# An antibody Fv against archaeal RNA polymerase subunit H

The site on archaeal DNA-directed RNA polymerase subunit H posed a problem of mixed chemistry. Charged side chains and exposed backbone lay beside a nonpolar patch of tyrosine, valine and proline. A binder covering such a surface has to fit the nonpolar groups while compensating the polar ones for the water they lose.

The target sequence was: MPDKKAPEHELIPEHSIISKKEGEEILSTYKVSRLQIPKIKAKDAALDGMGAKAGDIVKVTRADGSVNYRLVV

The starting Fv was: VH: QVQLQQPGAELVKPGASVKLSCKASGYTSTNYLIHWVKQRPGRGLEWIGRINFEKGIAAYNEKFKSKATLTVDKPSSTAYMALSSLTSADSAVYYCARNENGFPPLFEYWGQGTTLTVSS VL: QAVVTQESALTTSPGETVTLTCRSSTGAITDSHNVNWVQEKPDHLFTGLIGGTSFRFPGVPARFSGSLIGDKAALTITGGQTEDEAIYFCALEIDDRWVFGGGTKLTVL

In silico complex, binder last:
């Protein structure tokens, strides 16, 4: 069954797990706590195969270079 | 202090194009996003798109992809929005707003808006 | 197309607590979302209040707080003041695009 439900390749942003050191630097830089950043579940399809664990911080990078961070729960 | 400076008003004829400016000051880095927002009476606020100031790459609301073009000029710290094929429906106040890239809060600082009047 | 819905108008009195809500047509607003609250005062004066659903911007009075209540995002003004009379917009990132609510006009009598 051919399906065009995902025709735009740039709408799937890159997800990467950042190191604990980098995560601490990001939280300090923006003066935010872990509770103040948006969450992503460890079993989320975007994290499939990455070995994400609760407490990890995921960097989400979009095609325009915009960056968001998420706390794995 | 962070400021976004926009011209107060622009008057243009139908069918023409216009280029609206948003000059940023008080920043120490170029790693930020500039968002553009349209306000018409009774229609609230519409997000037009954003541009990564450092990379010059834009993302658009689908509704505005054929109407708006976002660019930056790094030496002048100025973001631009060009609007094409103007009609009376484009008459509105247009704001720029900014956030640091990677920072969760987005619409912290706003320009005063440019009132665009499209009149025959 | 996603629609974000807010109360059109609310009235409060100085010293009272008032809660403004923000609902998405796409489903519940959760802690995976990024909700912003923006205040519009006369002469097109827009300022950000809350981002990341609950992060209060520097310089914003402590009486403003953001939260989730049930399936909605909320802006609570605890001990409202006459200068809080304004229009309040929520904005929600849906599918990598931003959608604004219609705005709530808050009157403080």
């Amino acid at each position: 069954m051919p399906d065009k439900k995902a025709p735009e390749h740039e709408l799937i942003p890159e997800h990467s797990i950042i190191s604990k050191k980098e995560g601490e630097e990001i939280l300090s830089t923006y003066k935010v706590s872990r509770l103040q950043i948006p969450k992503i579940k460890a079993k989320d399809a975007a994290l499939d195969g990455m070995g994400a664990k609760a407490g990890d911080i995921v960097k989400v990078t979009r095609a325009d270079g915009s960056v968001n961070y998420r706390l794995v729960v | 202090q962070v400021q976004l400076q926009q011209p107060g008003a622009e008057l243009v004829k139908p069918g023409a194009s216009v280029k609206l400016s948003c000059k940023a000051s008080g920043y120490t880095s170029t790693n930020y996003l500039i968002h553009w927002v349209k306000q018409r009476p009774g229609r609230g606020l519409e997000w037009i798109g954003r541009i990564n100031f450092e990379k010059g790459i834009a993302a658009y609301n689908e509704k505005f992809k054929s109407k708006a073009t976002l660019t930056v000029d790094k030496p002048s710290s100025t973001a631009y929005m060009a609007l094409s094929s103007l009609t009376s429906a484009d008459s509105a106040v247009y704001y720029c707003a900014r956030n640091e890239n990677g920072f969760p809060p987005l619409f912290e600082y706003w320009g005063q808006g440019t009132t665009l009047t499209v009149s025959s | 197309q996603a629609v974000v819905t807010q109360e059109s108008a609310l009235t409060t009195s100085p010293g009272e607590t008032v809660t403004l809500t923000c609902r998405s047509s796409t489903g519940a607003i959760t802690d995976s979302h990024n909700v912003n609250w923006v205040q519009e005062k006369p002469d097109h004066l827009f300022t950000g209040l809350i981002g990341g659903t609950s992060f209060r911007f520097p310089g914003v009075p402590a009486r403003f707080s953001g939260s989730l209540i049930g399936d909605k995002a909320a802006l609570t003004i605890t001990g409202g003041q006459t200068e809080d009379e304004a229009i309040y917009f929520c904005a929600l990132e849906i599918d990598d695009r931003w959608v604004f609510g219609g705005g709530t006009k808050l009157t403080v009598l």

All structures and outcomes here were computed rather than measured, so each statement about binding is a prediction from a modelled interface. Binder residues carry H: for the heavy chain or L: for the light chain, and target residues have no prefix. Numbering is sequential along each chain. Every variant was made from the best design so far, called the template, and compared with it.

## The heavy-chain loops along the R62 to V67 segment

The first variant, H:F53H, changed a CDR-H2 phenylalanine that had no lasting contact with the target. This form was predicted to perform on a par with the template, which was retained. The histidine also stayed clear of the target, which probably explained why a more polar ring mattered so little.

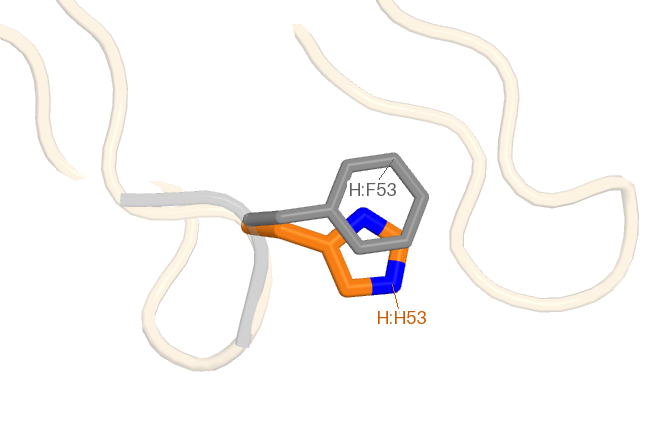
The H:F53H site, with the old side chain gray and the new one orange; target residues, blue in other close-ups, are too distant to be drawn. The close-ups each come from a single predicted structure, whose polar contacts are dashed; a bond that most other predictions lack is treated as absent in the text.

H:E100I+H:N101Y altered CDR-H3. H:E100 only grazed Y30, whereas H:N101 hydrogen-bonded to Y30 through its own backbone, bonded to the backbone of G65 and V67, and lay against S66 and V67. With these replacements, predicted binding went down. The isoleucine made no stable contact, and the tyrosine merely rested on Y30. H:F103 reached Y69, but the bonds from H:G102 to V67 and from H:R50 to S66 disappeared. A bulky ring probably could not reproduce the asparagine's close polar fit, although H:E100I may have shared the blame.

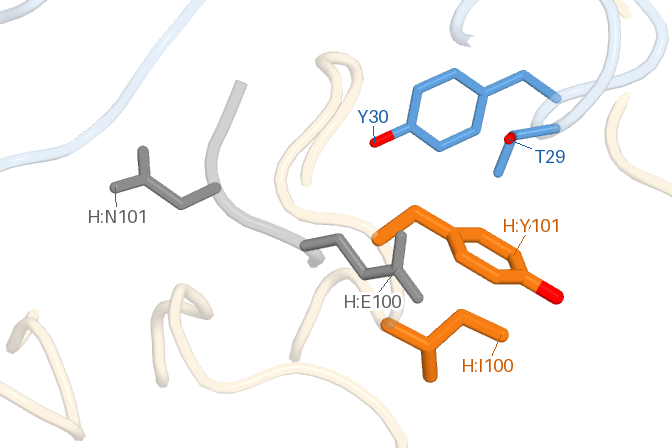
H:E100I+H:N101Y near T29 and Y30, with the old binder superimposed on the new pose.

## CDR-H2 and the light-chain edge

In H:I57N+L:D31Y, the original isoleucine lay against D64, while the aspartate leaned on K39 and shared a backbone-to-backbone hydrogen bond with it. Predicted binding strength was far lower than for the template. The variant could not be placed reliably on the target, so neither its contacts nor the responsible replacement could be identified.

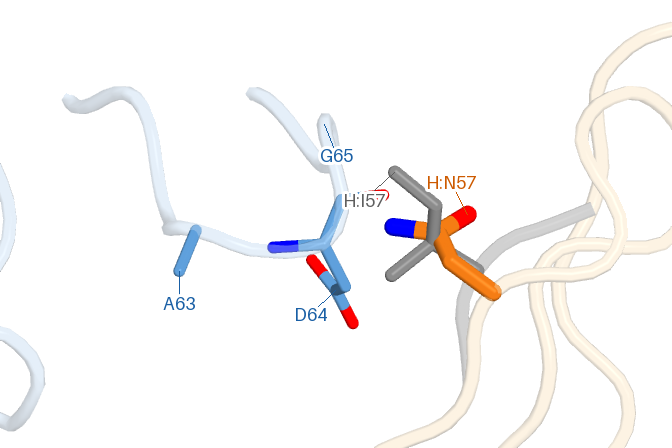
The H:I57N replacement beside A63, D64 and G65.

H:I57T+L:F55Y changed the same isoleucine over D64, together with a CDR-L2 phenylalanine resting on V32. Edited this way, the binder was expected to bind less strongly. Both contacts survived, and the threonine even added a hydrogen bond to the D64 backbone, so the contacts did not explain the decline. One possibility was that partly burying the new hydroxyl groups cost more than that bond returned.

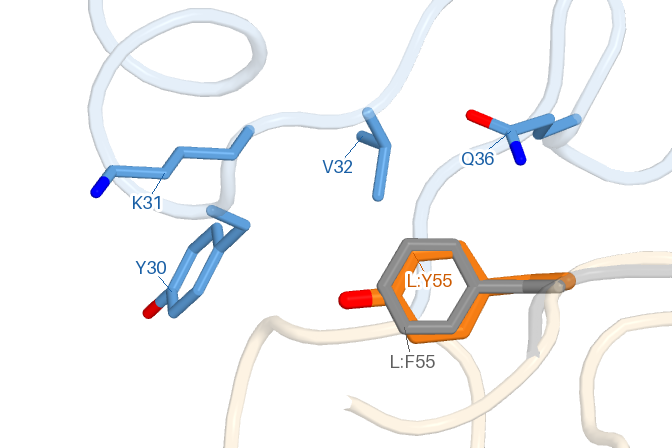
L:F55Y among Y30, K31, V32 and Q36.

L:N34D put a negative charge on a CDR-L1 residue that just brushed P38. In the model this form performed about as well as the template, and it was not kept. The aspartate touched P38 equally lightly, suggesting that a side chain of similar shape could carry a charge there at little cost.

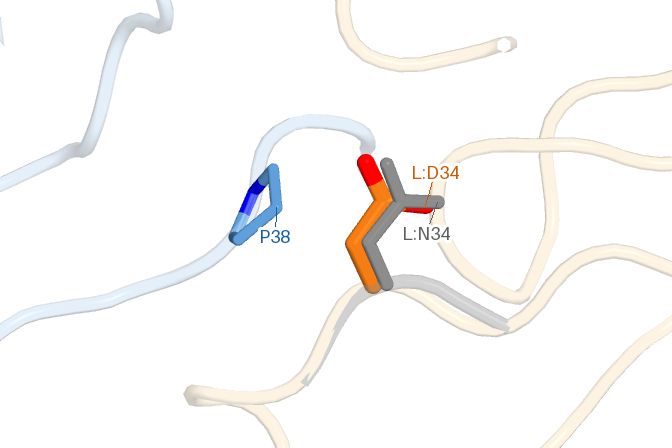
L:N34D next to P38.

H:A59H enlarged a CDR-H2 alanine that scarcely reached D64. Predicted binding went up, and this variant replaced the starting design as the template. The histidine settled against D64, which already formed a salt bridge with H:R50. Its ring probably filled space that the methyl group had left open, while being polar enough to suit an acidic neighbour.

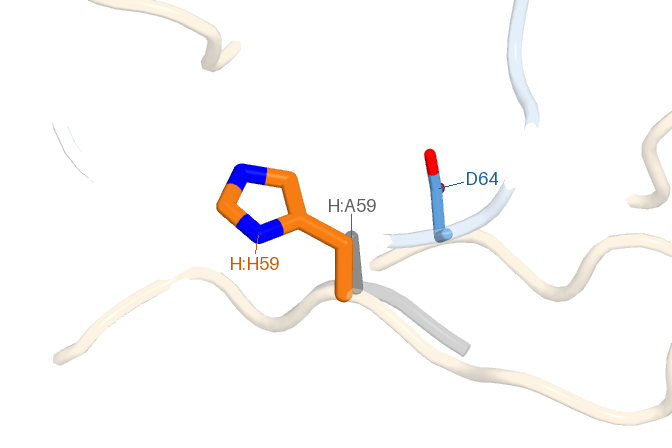
H:A59H beside D64.

## CDR-H3, the V32 patch and the surrounding loops

H:K55T+H:F103V shortened a lysine lying against G65 and a phenylalanine lying against Y30. Computed binding strength was lower than for the template. The threonine hydrogen-bonded to the D64 backbone, the valine still touched Y30, and L:F55 gained contact with Q36. Valine offers a tyrosine less surface than phenylalanine does, a plausible cause, but the lost G65 contact could also have mattered.

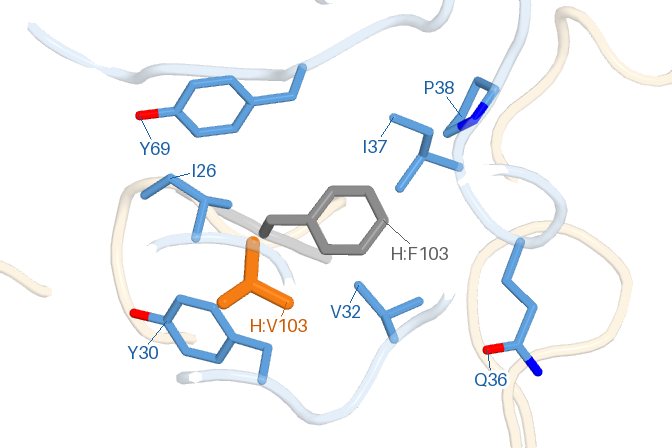
H:F103V with Y30, V32, P38 and Y69 among the surrounding target residues.

H:F53H+H:P104F changed two residues that lacked any persistent target contact. The binder was predicted to bind about as strongly as before, and the template stood. The histidine remained out of reach, while the new phenylalanine met V32 and H:F103 reached I26 and L27. H:N101 gained packing against Y30 but lost its contact with S66 and its bonds to the G65 and V67 backbone. The added nonpolar contact may have been offset by those polar losses.

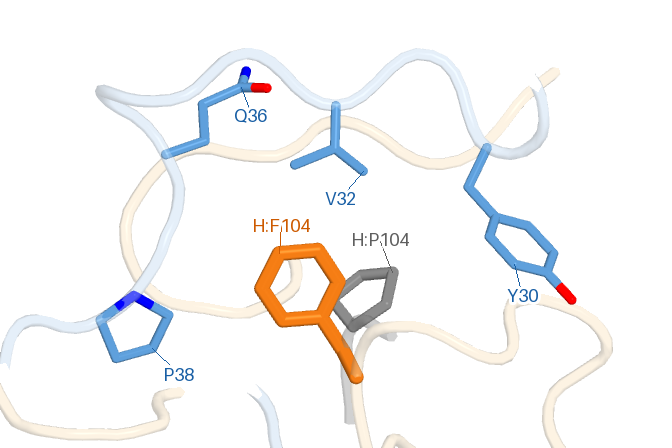
H:P104F, made alongside H:F53H, near Y30, V32, Q36 and P38.

H:P104F+H:E108A paired the same proline replacement with removal of a CDR-H3 glutamate, which likewise did not engage the target. This form was predicted to perform better than the template, and both replacements were carried forward. H:F104 lay against V32 and P38, nonpolar partners well suited to an aromatic ring, and this time the H:N101 bonds survived. H:A108 made no steady contact, but it may have helped the loop accommodate the ring. The gain belonged to the pair.

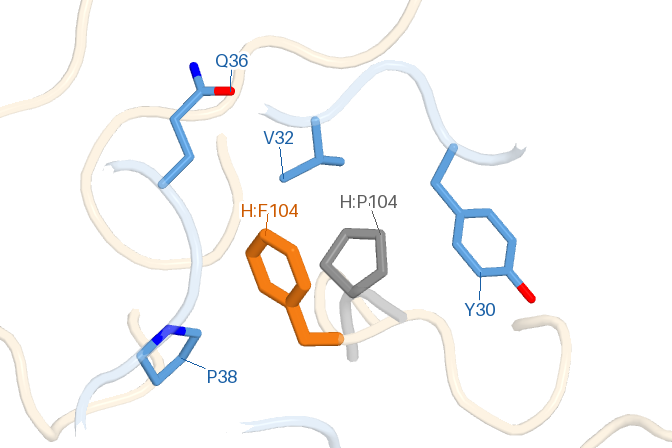
H:P104F, made alongside H:E108A, near Y30, V32, Q36 and P38.

H:F53H was then made alone on the new template, where the phenylalanine still had no target partner. Predicted binding stayed put, and the template was unchanged. The histidine again found nothing to touch. Its neutrality hinted that the two preceding variants had differed because H:E108A helped, rather than because H:F53H hurt.

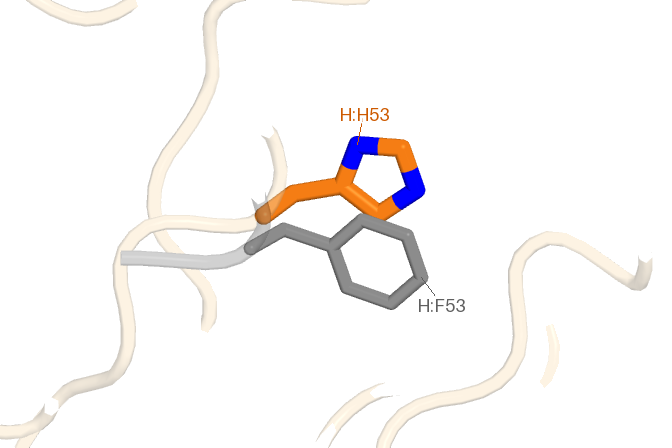
H:F53H, with no target residue near enough to be drawn.

H:P105V+L:F57V replaced a CDR-H3 proline and a CDR-L2 phenylalanine, neither in regular contact with the target. Modelled binding strength was higher, and this variant became the template. Neither valine engaged the target, but H:F104 gained contact with Q36, while L:D96 lost its packing against R62 and kept the salt bridge. The benefit was presumably indirect. Removing the proline may have let the adjacent ring seat better, although the two replacements were never separated.

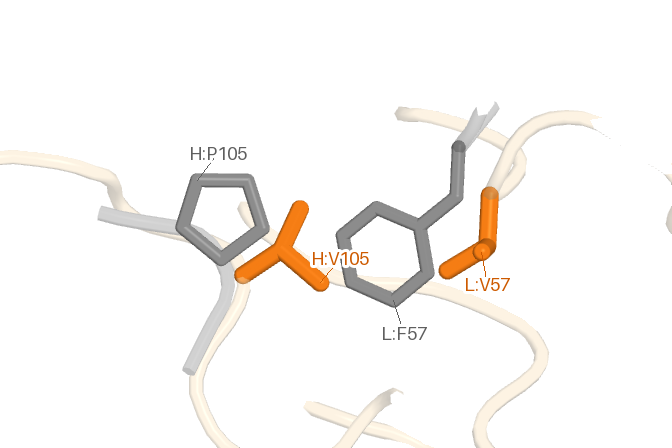
H:P105V+L:F57V, with no target residue near enough to be drawn.

## The backbone contacts at K39, D64 and V67

H:L33G+L:D31R removed the CDR-H1 side chain resting on S66 and reversed the charge of the residue paired with the K39 backbone. The binder was expected to bind far less strongly, and no dependable model of the complex emerged. Glycine could have left a gap over S66, and arginine could have been repelled by K39, but both explanations remained conjecture.

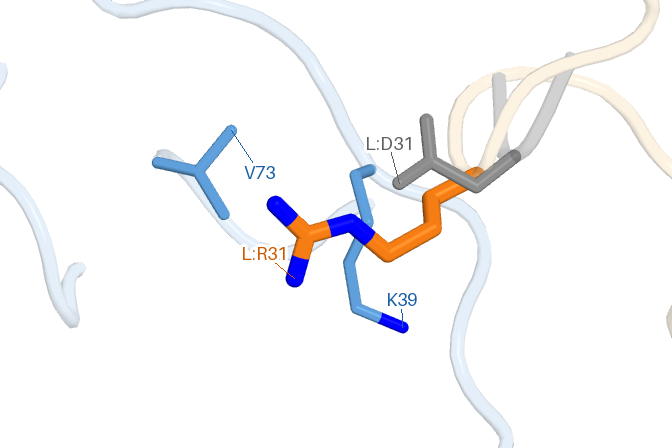
L:D31R near K39 and V73.

H:G102L+L:D31I changed two residues that bonded backbone to backbone with the target, at V67 and K39 respectively. This form was predicted to perform far worse than the template, and its position on the target was uncertain. Side chains can disturb such bonds by crowding them or altering the local conformation. Every variant that replaced L:D31 lacked a reliable pose, but each also carried a heavy-chain change, so the aspartate's own role was unresolved.

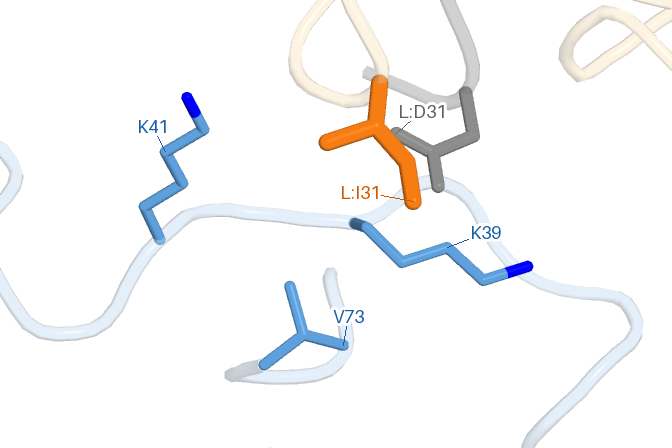
L:D31I near K39, K41 and V73.

H:N52L exchanged an asparagine that hydrogen-bonded to the D64 backbone for a nonpolar residue of similar size. Predicted binding held level, and the replacement was not adopted. The leucine lost that bond and took over the G65 contact from H:K55, while H:N101 gained packing against V67. The hydrogen bond apparently could be traded for packing.

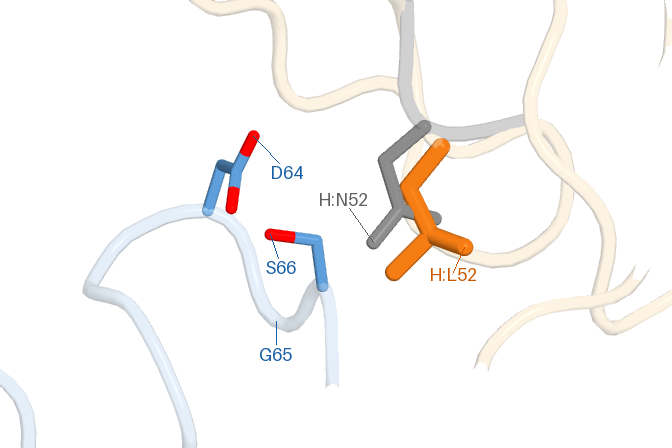
H:N52L beside D64, G65 and S66.

H:G102W, made alone, put a large ring on the glycine paired with the V67 backbone. Computed binding strength was far lower than for the template. The tryptophan lay against S66, and the V67 bond was gone. H:N101 lost its bonds to Y30 and G65 and its S66 contact. New packing of H:N101 on Y30, and of H:F103 on I26 and Y69, did not compensate. The loop probably needed glycine's small size or backbone freedom to approach the target strand.

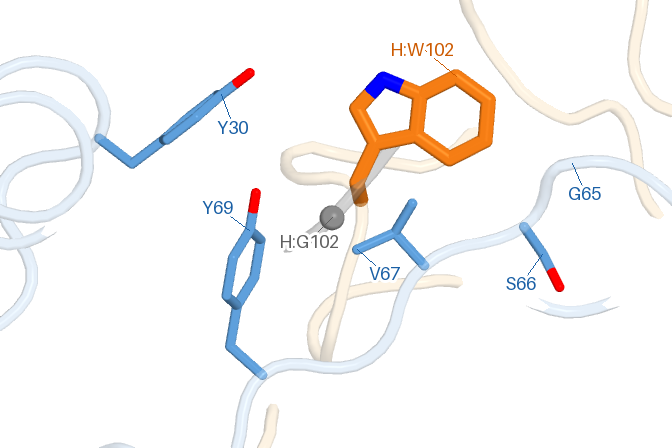
H:G102W among Y30, G65, S66, V67 and Y69.

H:I57R+H:G102M changed the isoleucine over D64 and gave the glycine at V67 a flexible side chain. The binder was predicted to bind much less strongly. The arginine kept the D64 contact and bonded to the A63 backbone, while the methionine touched V67 without the backbone bond. Bonds from H:R50 to S66 and from H:N101 to Y30 and G65 were lost, and the same new packing appeared as with tryptophan. That resemblance pointed to bulk at H:G102, without clearing the arginine.

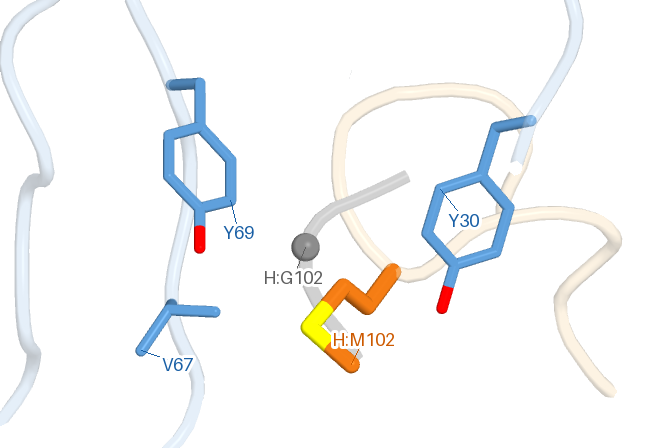
H:G102M near Y30, V67 and Y69.

## The charge at R62 and the aromatic pair in CDR-H3

H:A58V+L:D96N altered an alanine that skimmed D64 and a CDR-L3 aspartate that formed a salt bridge with R62. The modelled performance was on a par with the template, which stayed in place. The valine remained marginal, and the asparagine hydrogen-bonded to R62. A neutral polar partner therefore seemed adequate there, at least in this combination.

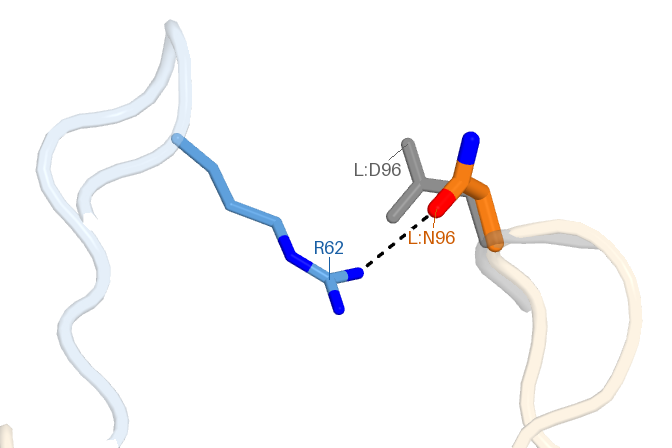
L:D96N beside R62.

H:F103I+H:F104Y changed adjacent rings, the first touching Y30 and V32 and the second V32, Q36, I37 and P38. Predicted binding fell sharply, and the variant was set aside. The isoleucine kept only Y30. The tyrosine kept I37 and P38, gave up V32 and Q36, and met Y69, bonding to its backbone. Neither position now covered V32, a likely reason for the drop, though the blame could not be divided between them.

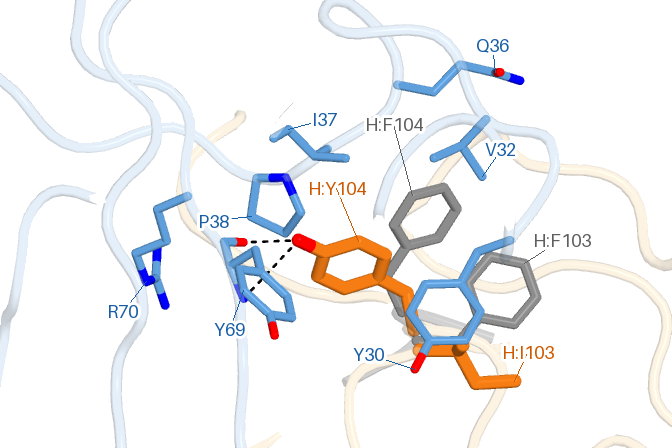
H:F103I+H:F104Y with Y30, V32, Q36, I37, P38, Y69 and R70.

## The interface as a whole

The best design carried H:A59H+H:P104F+H:P105V+H:E108A+L:F57V. It was predicted to bind far better than the starting Fv, and its interface was modelled with confidence.

Its sequence was: VH: QVQLQQPGAELVKPGASVKLSCKASGYTSTNYLIHWVKQRPGRGLEWIGRINFEKGIAHYNEKFKSKATLTVDKPSSTAYMALSSLTSADSAVYYCARNENGFFVLFAYWGQGTTLTVSS VL: QAVVTQESALTTSPGETVTLTCRSSTGAITDSHNVNWVQEKPDHLFTGLIGGTSFRVPGVPARFSGSLIGDKAALTITGGQTEDEAIYFCALEIDDRWVFGGGTKLTVL

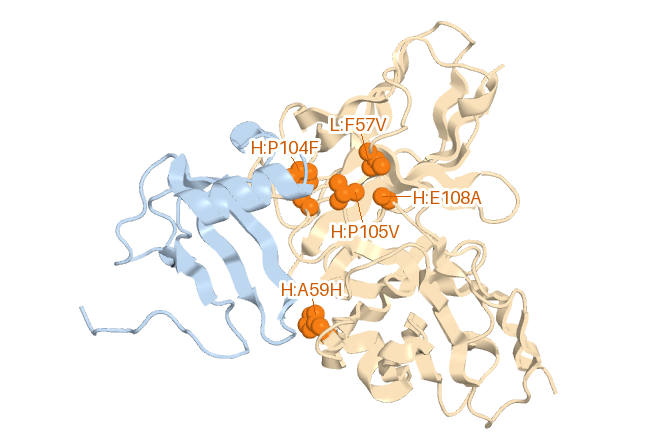
The final complex, with the target pale blue, the binder pale orange and the side chains that differ from the start as orange spheres.

The predictions favored a CDR-H3 that lay close along the target backbone, with a compact polar asparagine at H:101 and glycine at H:102 bonding to G65 and V67. Next to these they favored phenylalanines at H:103 and H:104, covering Y30, V32 and Q36 through P38. The gain with H:F104 came in company with H:A108, and a further gain came with H:V105 and L:V57, so residues outside the contact surface also appeared to count.

Around D64, the favored arrangement was a salt bridge from H:R50, with isoleucine at H:57 and histidine at H:59 packed alongside and H:L33 against S66. The light chain held K39 through L:D31 and L:S32, covered V32 and Q36 with L:F55, and met R62 with the acidic L:E93 and L:D96. There seemed to be some latitude at H:52, H:53, H:58, L:34 and L:96.

The predictions argued most clearly against bulk at H:102. On the weaker evidence of paired replacements, they also disfavored a large ring at H:101, smaller side chains at H:103, polar residues at H:57 and loss of L:D31. Added packing was favored where the hydrogen bonds between CDR-H3 and the target backbone stayed intact.